Interviewer: Which surface of the target does this binder cover?

Designer: The target is an HMA domain-containing protein from Paracholeplasma, possibly just one domain of it. The binder, a nanobody, lies across a face of beta strands, an adjoining loop and the C-terminal tail. All the structures and outcomes we discuss are computed predictions, plausible but never checked by measurement.

Interviewer: The target sequence is: MFLSIYRIKGIHCGSCISRIEKKALSLGAYKASFDIKEMILKVYYEEVIDNQLFVEEVKSMNYQIDFLASYDEDEIT

The starting nanobody, numbered sequentially rather than by an antibody scheme, is: EVQLVESGGGLVQAGESLRLSCAASGSLSQYPDVGWYRQPPGKQREGVAAILIGGVTYYAESVKGRFAISKANAKNTVYLQMNSLRPEDTAVYYCKVARRSTDYWGQGTQVTVSS

A model of the two together, with the target as the first chain:
């Protein structure tokens, strides 16, 4: 069970949020959520996803994406 | 499961400060996602601040520079220092912890900022 956290700037609408969340899901995440006030995307996955493709797709939408953190939640004590 | 209890809310004048506390019934060190959210009157709940394992923090743009999140693992408590309060900061404030996409929420504490 893994969690990755990104900051994404430039998102201003609900359909844009849904597109980004759906792209994470299509690459194998089982949950993705974006908070527009913090500009933070949280992506939850069980198995490695194609992070490079995801980042490229977000950039192709003209958004800036920065990686903040990643955790293996099963190894937190 | 963990129980969360917020405290420190109240009525203050614009420009004043408040410090919110969230006492957890168990260890906070196992939660990579610890944060504060708020629900302004008539609006949806929105993120305010978070602190991650390792000490990385992030904030809503509207509170950046005015609010500071911190965590005392030895006390199982997360804090939100709120400085230079404005009427638009009026909301019910909730603490939340999350692990493995499961969220645990407090019951909330009211903060009201009058002009």
């Amino acid at each position: 069970m893994f969690l990755s956290i990104y900051r994404i700037k430039g998102i201003h609408c609900g359909s844009c949020i849904s597109r980004i969340e759906k792209k994470a899901l299509s690459l194998g995440a089982y949950k993705a959520s974006f908070d527009i006030k913090e500009m933070i995307l949280k992506v939850y996955y069980e198995e490695v996803i194609d992070n490079q493709l995801f980042v490229e797709e977000v950039k192709s939408m003209n958004y800036q994406i920065d990686f903040l953190a990643s955790y293996d939640e099963d190894e937190i004590t | 499961e963990v129980q969360l209890v917020e405290s420190g809310g109240g009525l203050v004048q614009a420009g004043e400060s408040l410090r919110l506390s969230c006492a957890a019934s168990g260890s906070l060190s196992q939660y990579p996602d610890v944060g504060w959210y708020r629900q302004p009157p008539g609006k949806q709940r929105e993120g305010v601040a978070a602190i991650l394992i390792g000490g990385v923090t992030y904030y809503a743009e509207s509170v950046k520079g005015r609010f500071a999140i911190s965590k005392a693992n030895a006390k199982n408590t997360v804090y939100l220092q709120m400085n230079s309060l404005r009427p638009e900061d009026t909301a019910v404030y909730y603490c939340k912890v999350a692990r493995r996409s499961t969220d645990y929420w407090g019951q909330g504490t009211q903060v009201t900022v009058s002009s």

Each variant is compared with the best design so far, the reference. With L52H, would the binder hold the target more firmly?

Designer: No, the prediction is far less firmly. Binder L52, in CDR2, rests against target I5 on the strand face. With histidine, the model finds no reliable binding arrangement. A rigid, polar ring probably suits that greasy spot poorly.

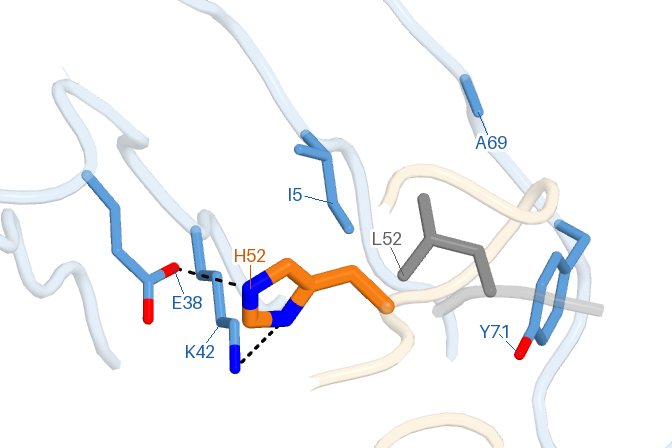
L52H near target I5, E38, K42, A69 and Y71, with the old side chain gray, the new one orange and target residues blue. In every panel, a dashed line is a polar contact in that particular model; the text goes by what most predictions agree on, which may be fewer bonds.

Interviewer: Where does A50G land relative to the reference?

Designer: Above it in the predictions, so it becomes the reference. Either residue at this CDR2 position only grazes target E38. Elsewhere, binder P32 gains contact with target L3, while binder L52 loosens from target I5. Losing a methyl group may let the binder settle differently, though the contacts offer no clear explanation.

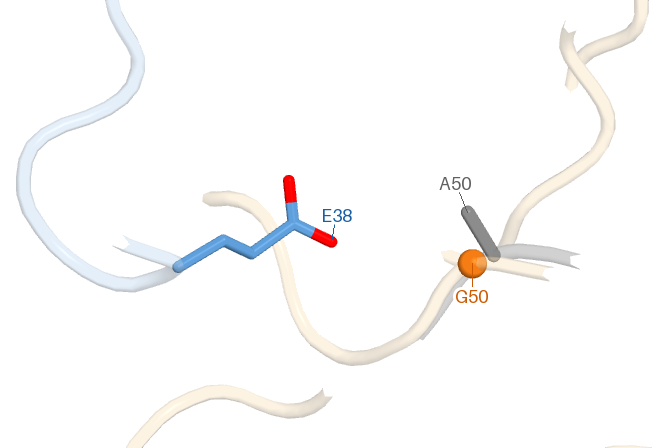
A50G beside target E38.

Interviewer: Suppose I claim Q30R/L52W/I53P is a better binder. Do you agree?

Designer: I disagree; it is predicted to bind far worse. In the reference, binder Q30 in CDR1 brushes the target's tail, L52 skims the strands, and I53 in CDR2 lies against target Y71 and I76. The variant has no dependable placement, and this result alone cannot single out a mutation.

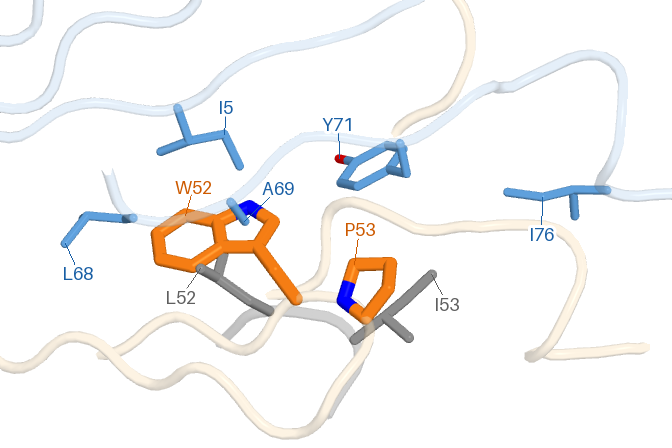
L52W and I53P with target I5, L68, A69, Y71 and I76.

Interviewer: True or false: I53P alone boosts affinity.

Designer: False; predicted affinity stays about level, and the reference stands. Proline keeps the backbone hydrogen bond to target Y71 and still leans on that residue. It gives up target I76, while binder L52 regains target I5, so the changes may offset each other.

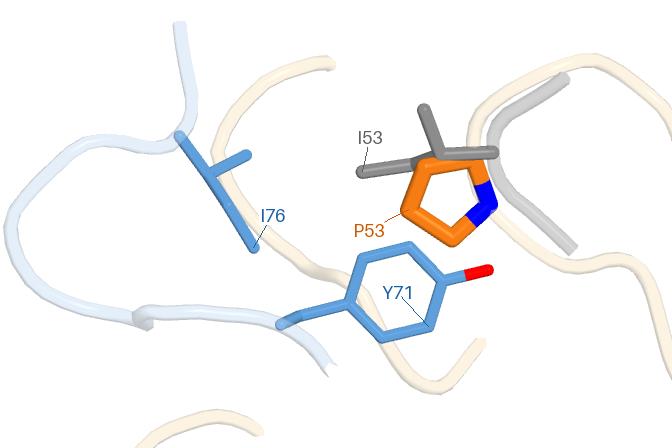
I53P next to target Y71 and I76.

Interviewer: Would L52W alone give a firmer grip?

Designer: No, a far weaker one is predicted, with no convincing complex. Leucine sits lightly among target I5, L68, A69 and Y71, and tryptophan is probably too bulky for that space. This mutation would be enough to account for the triple variant's result.

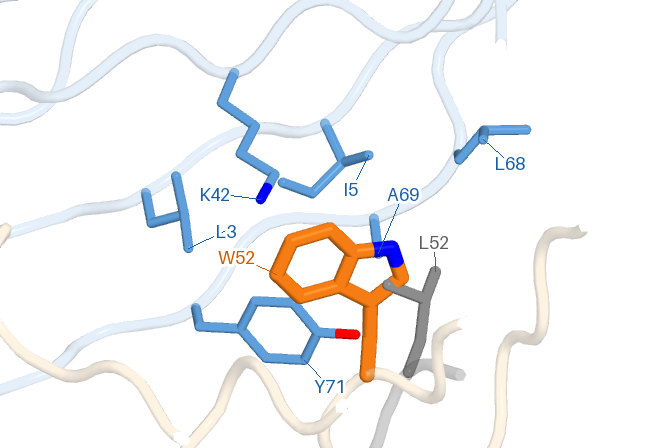
L52W among target L3, I5, K42, L68, A69 and Y71.

Interviewer: How does Q30R/I53P/S101A compare with the reference?

Designer: It comes out ahead in the model, and all three mutations carry forward. Binder R30 settles against target T77. P53 rests on target Y71, though without the hydrogen bond here, and L52 regains target I5.

In CDR3, binder A101 keeps serine's contacts with target K31 and Y44, including the backbone hydrogen bond to K31, and adds target Y30. A methyl group plausibly suits those aromatic neighbors better than a hydroxyl, but no variant isolates that effect.

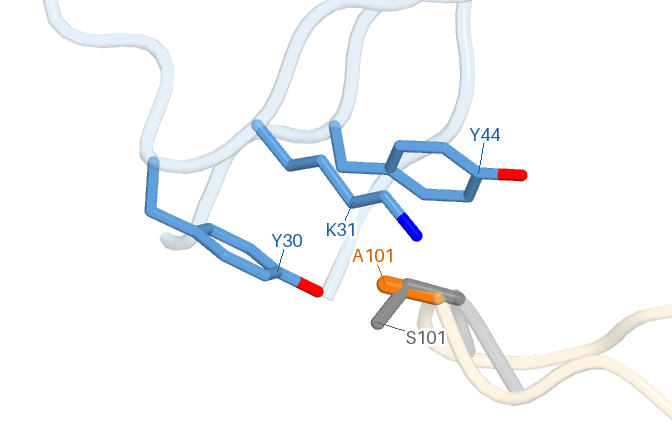
S101A with target Y30, K31 and Y44.

Interviewer: My next claim is that S29A binds better. Agreed?

Designer: No, it is predicted to be about equal and isn't kept. Serine and alanine at this CDR1 position both just skim target I76 and T77, so the hydroxyl seems to matter little. Binder P32 also loses contact with target Y71, at no evident cost.

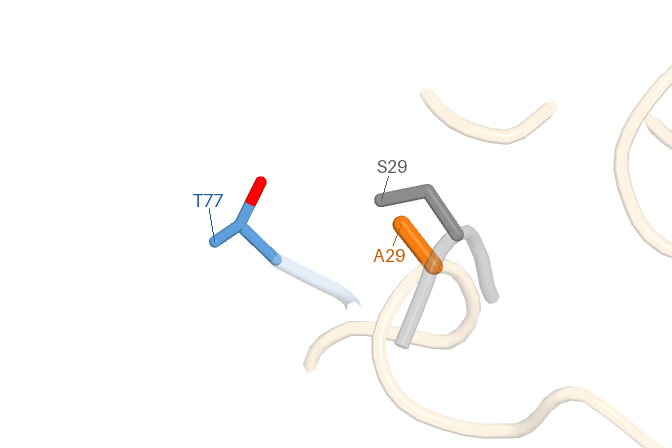
S29A near target T77.

Interviewer: Is it true that Y31F/G50T/R99G raises affinity?

Designer: No, computed affinity falls sharply, and the model cannot place the binder with confidence. Binder Y31 and G50 make only glancing contacts, whereas R99 in CDR3 hydrogen-bonds to the backbone of target E73 and I76. Glycine cannot replace that long side chain, and threonine may crowd position 50, but their effects can't be separated.

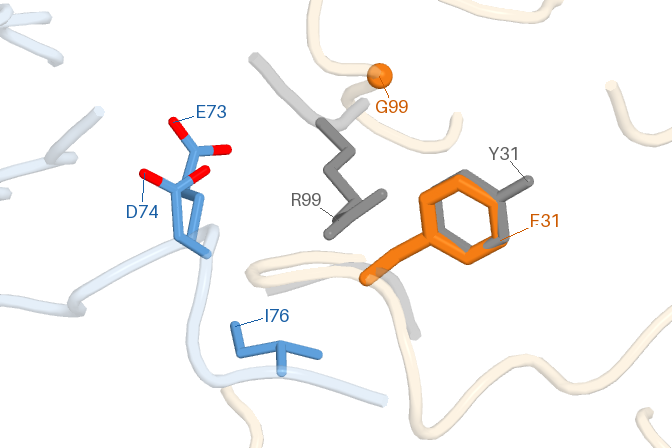
R99G and Y31F laid onto the earlier design's pose, with target E73, D74 and I76.

Interviewer: Would the binder hold on more tightly with L52I?

Designer: No, less tightly, according to the model. Isoleucine keeps leucine's contact with target I5 and even adds target Y71, so the contacts don't explain the drop. Branching next to the backbone may fit this site less comfortably.

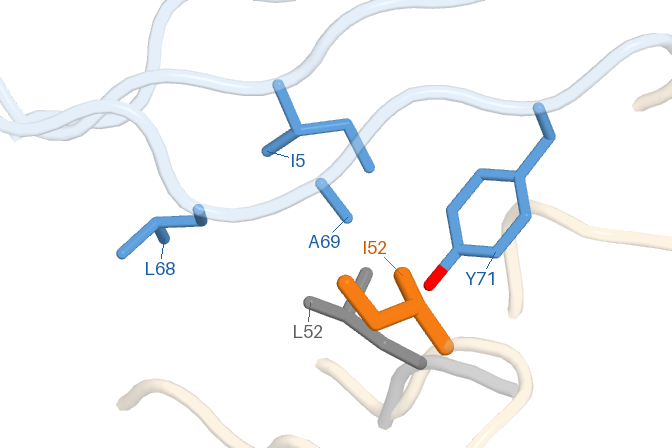
L52I with target I5, L68, A69 and Y71.

Interviewer: Where does V56I fall?

Designer: Above the reference, by prediction, and it takes over. Binder V56 in CDR2 has no stable contact with the target, while the longer isoleucine just reaches target L68, A69 and Y71. Binder P32 loses target Y71. The extra carbon may help cover the edge of this hydrophobic patch, though the touch is light.

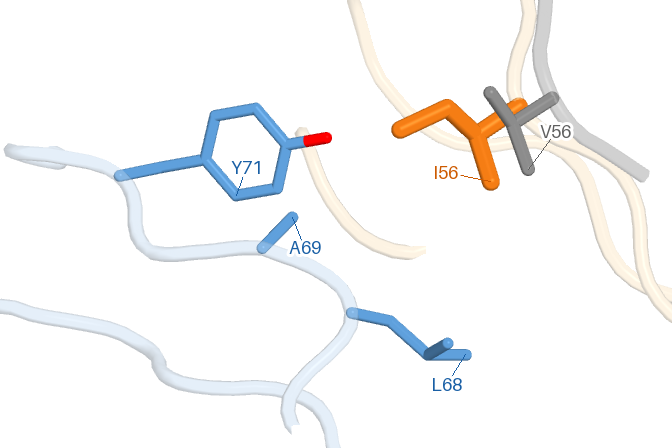
V56I beside target L68, A69 and Y71.

Interviewer: Would you agree that R30A/L52I/Y59F is the better binder?

Designer: No, it is modelled as far worse. Binder position 30 still only brushes the tail. Position 52 keeps target I5 but loses target Y71, and F59 gives up tyrosine's faint contact with target K37 and E38. L52I was unfavorable alone and probably contributes, but the others may add to the loss.

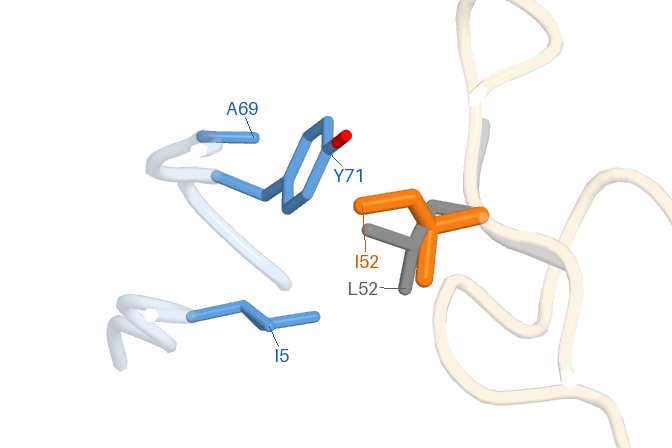
L52I with target I5, A69 and Y71.

Interviewer: True or false: R30F increases affinity.

Designer: False; expected affinity is about unchanged, so arginine stays. In this reference, binder R30 only grazes target I76, and phenylalanine does the same. Swapping a charge for an aromatic ring with so little effect suggests a peripheral position.

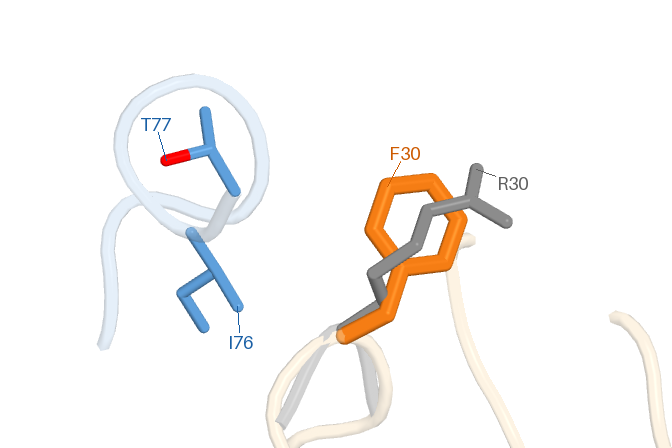
R30F near target I76 and T77.

Interviewer: Would R30D/L52I/R100Y make the hold firmer?

Designer: No, the predicted hold is much weaker, with no trustworthy binding arrangement. Binder R100 in CDR3 lies against target M1 and E73, makes a backbone hydrogen bond to E73 and forms a salt bridge with D74. Tyrosine cannot supply that charge, and aspartate at binder position 30 brings negative charge near an acidic tail. Both could hurt, but L52I is present too, so the cause remains unresolved.

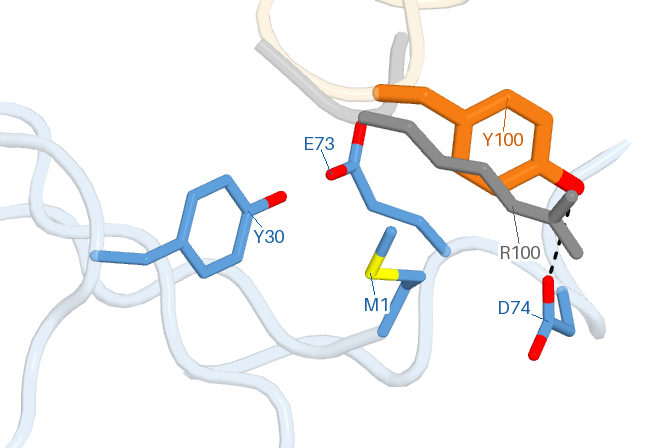
R100Y with target M1, Y30, E73 and D74.

Interviewer: Where does P53V stand against the reference?

Designer: Below it in the predictions. Valine keeps both the contact and the backbone hydrogen bond that proline makes with target Y71 in this reference. Binder P32 gains target Y71 and R99 moves against target E73, but binder D33 loses its hydrogen bond to target Y44 and A101 loosens from target K31. The cost may come from a shift across the interface.

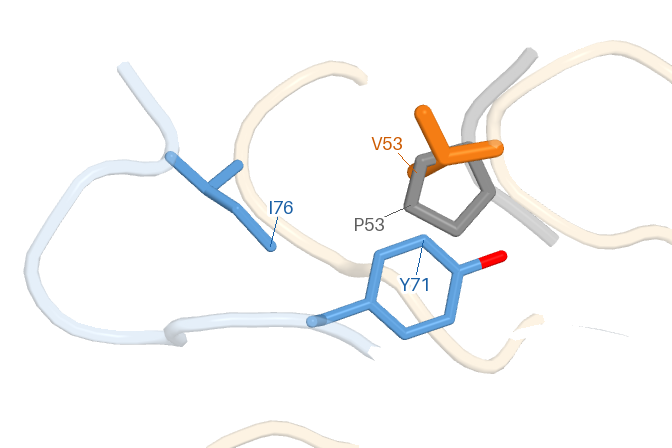
P53V next to target Y71 and I76.

Interviewer: I claim D33E/Y59R/D103T improves binding. Agree or disagree?

Designer: Disagree; modelled binding is far worse, and no credible complex emerges. Binder D33 in CDR1 forms a salt bridge with target K42 and a hydrogen bond with Y44. Glutamate keeps the charge but may be too long for that geometry. Binder Y59 and D103 touch the target only lightly, yet their mutations change charge and cannot be ruled out.

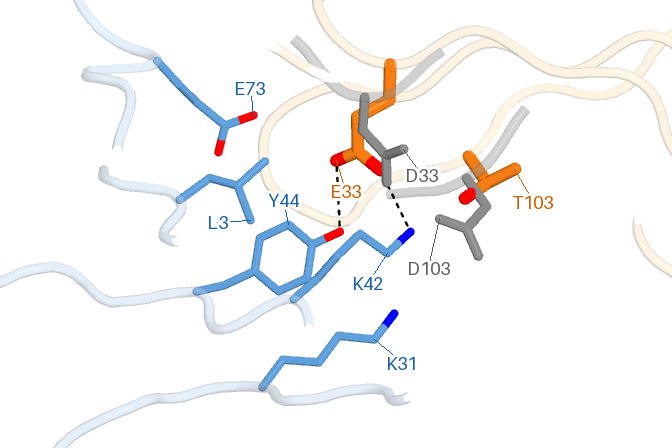
D33E and D103T with target L3, K31, K42, Y44 and E73.

Interviewer: Is it true that Y58W strengthens binding?

Designer: No, predicted affinity drops steeply, and the binder's position becomes uncertain. Binder Y58 in CDR2 lies on target E38 and I40 and hydrogen-bonds to K42. Tryptophan is larger and lacks the hydroxyl, so it probably upsets both the fit and the bond.

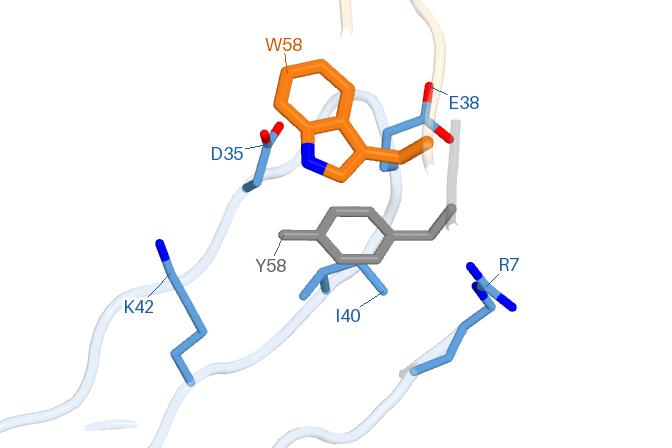
Y58W among target R7, D35, E38, I40 and K42.

Interviewer: With P53L, would the grip be firmer?

Designer: No, it is expected to weaken. Leucine keeps the interactions with target Y71 and reaches I76, and binder P32 gains Y71. However, binder L52 loses Y71, and the D33 bond to target Y44 and the A101 packing against target K31 disappear, as with valine. Proline may help seat this reference, although isoleucine matched it in an earlier one.

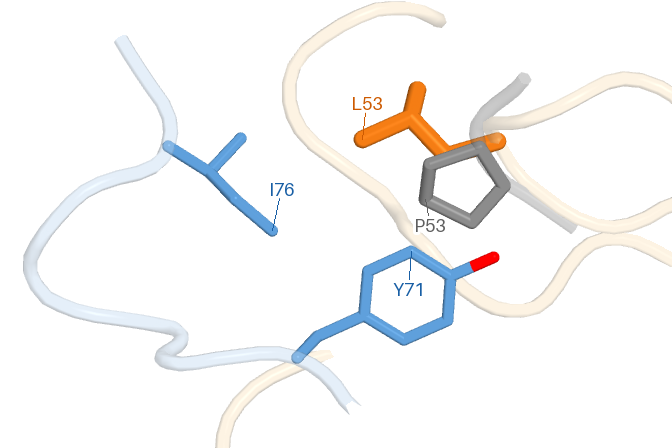
P53L beside target Y71 and I76.

Interviewer: Where does P32R/D33W/A101I land?

Designer: Far below the reference in the model, with no reliable placement. Binder P32 in CDR1 nestles against target L3, E73 and I76, D33 pairs with target K42, and A101 fits against target Y30, K31 and Y44. All three replacements are bulkier, and tryptophan removes the salt bridge. Crowding and lost charge pairing are plausible causes, but no single mutation can be blamed.

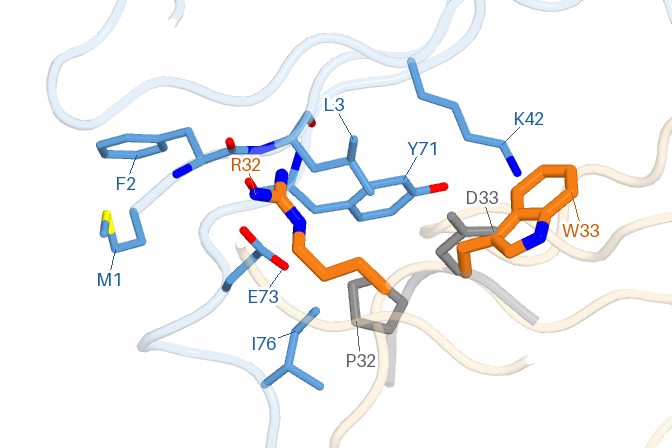
P32R and D33W laid onto the earlier design's pose, with target M1, F2, L3, K42, Y71, E73 and I76.

Interviewer: Which design is best overall?

Designer: The one carrying Q30R/A50G/I53P/V56I/S101A. It is predicted to bind far better than the start, with moderate confidence in the interface. Its sequence is: EVQLVESGGGLVQAGESLRLSCAASGSLSRYPDVGWYRQPPGKQREGVAGILPGGITYYAESVKGRFAISKANAKNTVYLQMNSLRPEDTAVYYCKVARRATDYWGQGTQVTVSS

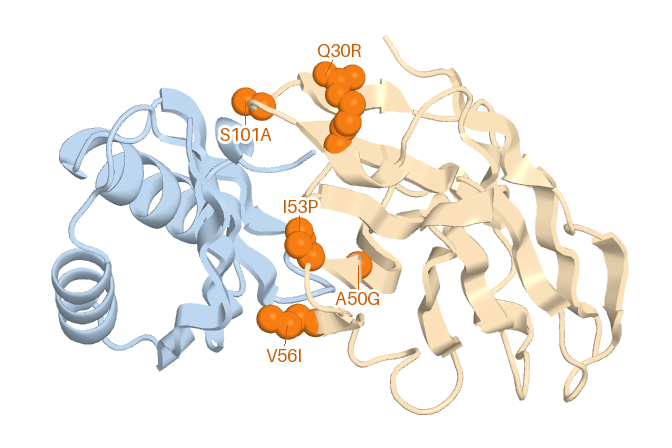
The whole final complex, with the target pale blue, the binder pale orange and side chains that differ from the start as orange spheres.

Interviewer: What does this target want from a binder?

Designer: For the hydrophobic patch around target I5 and Y71, the predictions favor leucine at binder position 52, proline at 53 and isoleucine at 56, with glycine nearby at 50. Target K42 is met by hydrogen-bonding tyrosines at binder 37 and 58 and a short acid at 33, while the binder's framework backbone bonds to target D35 and E38.

The best design also sets binder P32 against target L3, arginines 99 and 100 against the acidic tail, and a small A101 against target Y30 and Y44. Those positions and D33 change only in combinations, so their individual requirements are less certain. Binder positions 29 and 30 look more tolerant.

The predictions argue against rings or isoleucine at binder 52, valine or leucine at 53, and tryptophan at 58. More tentatively, they discourage stripping the charges from binder 33, 99 and 100, or adding bulk where the fit is already close.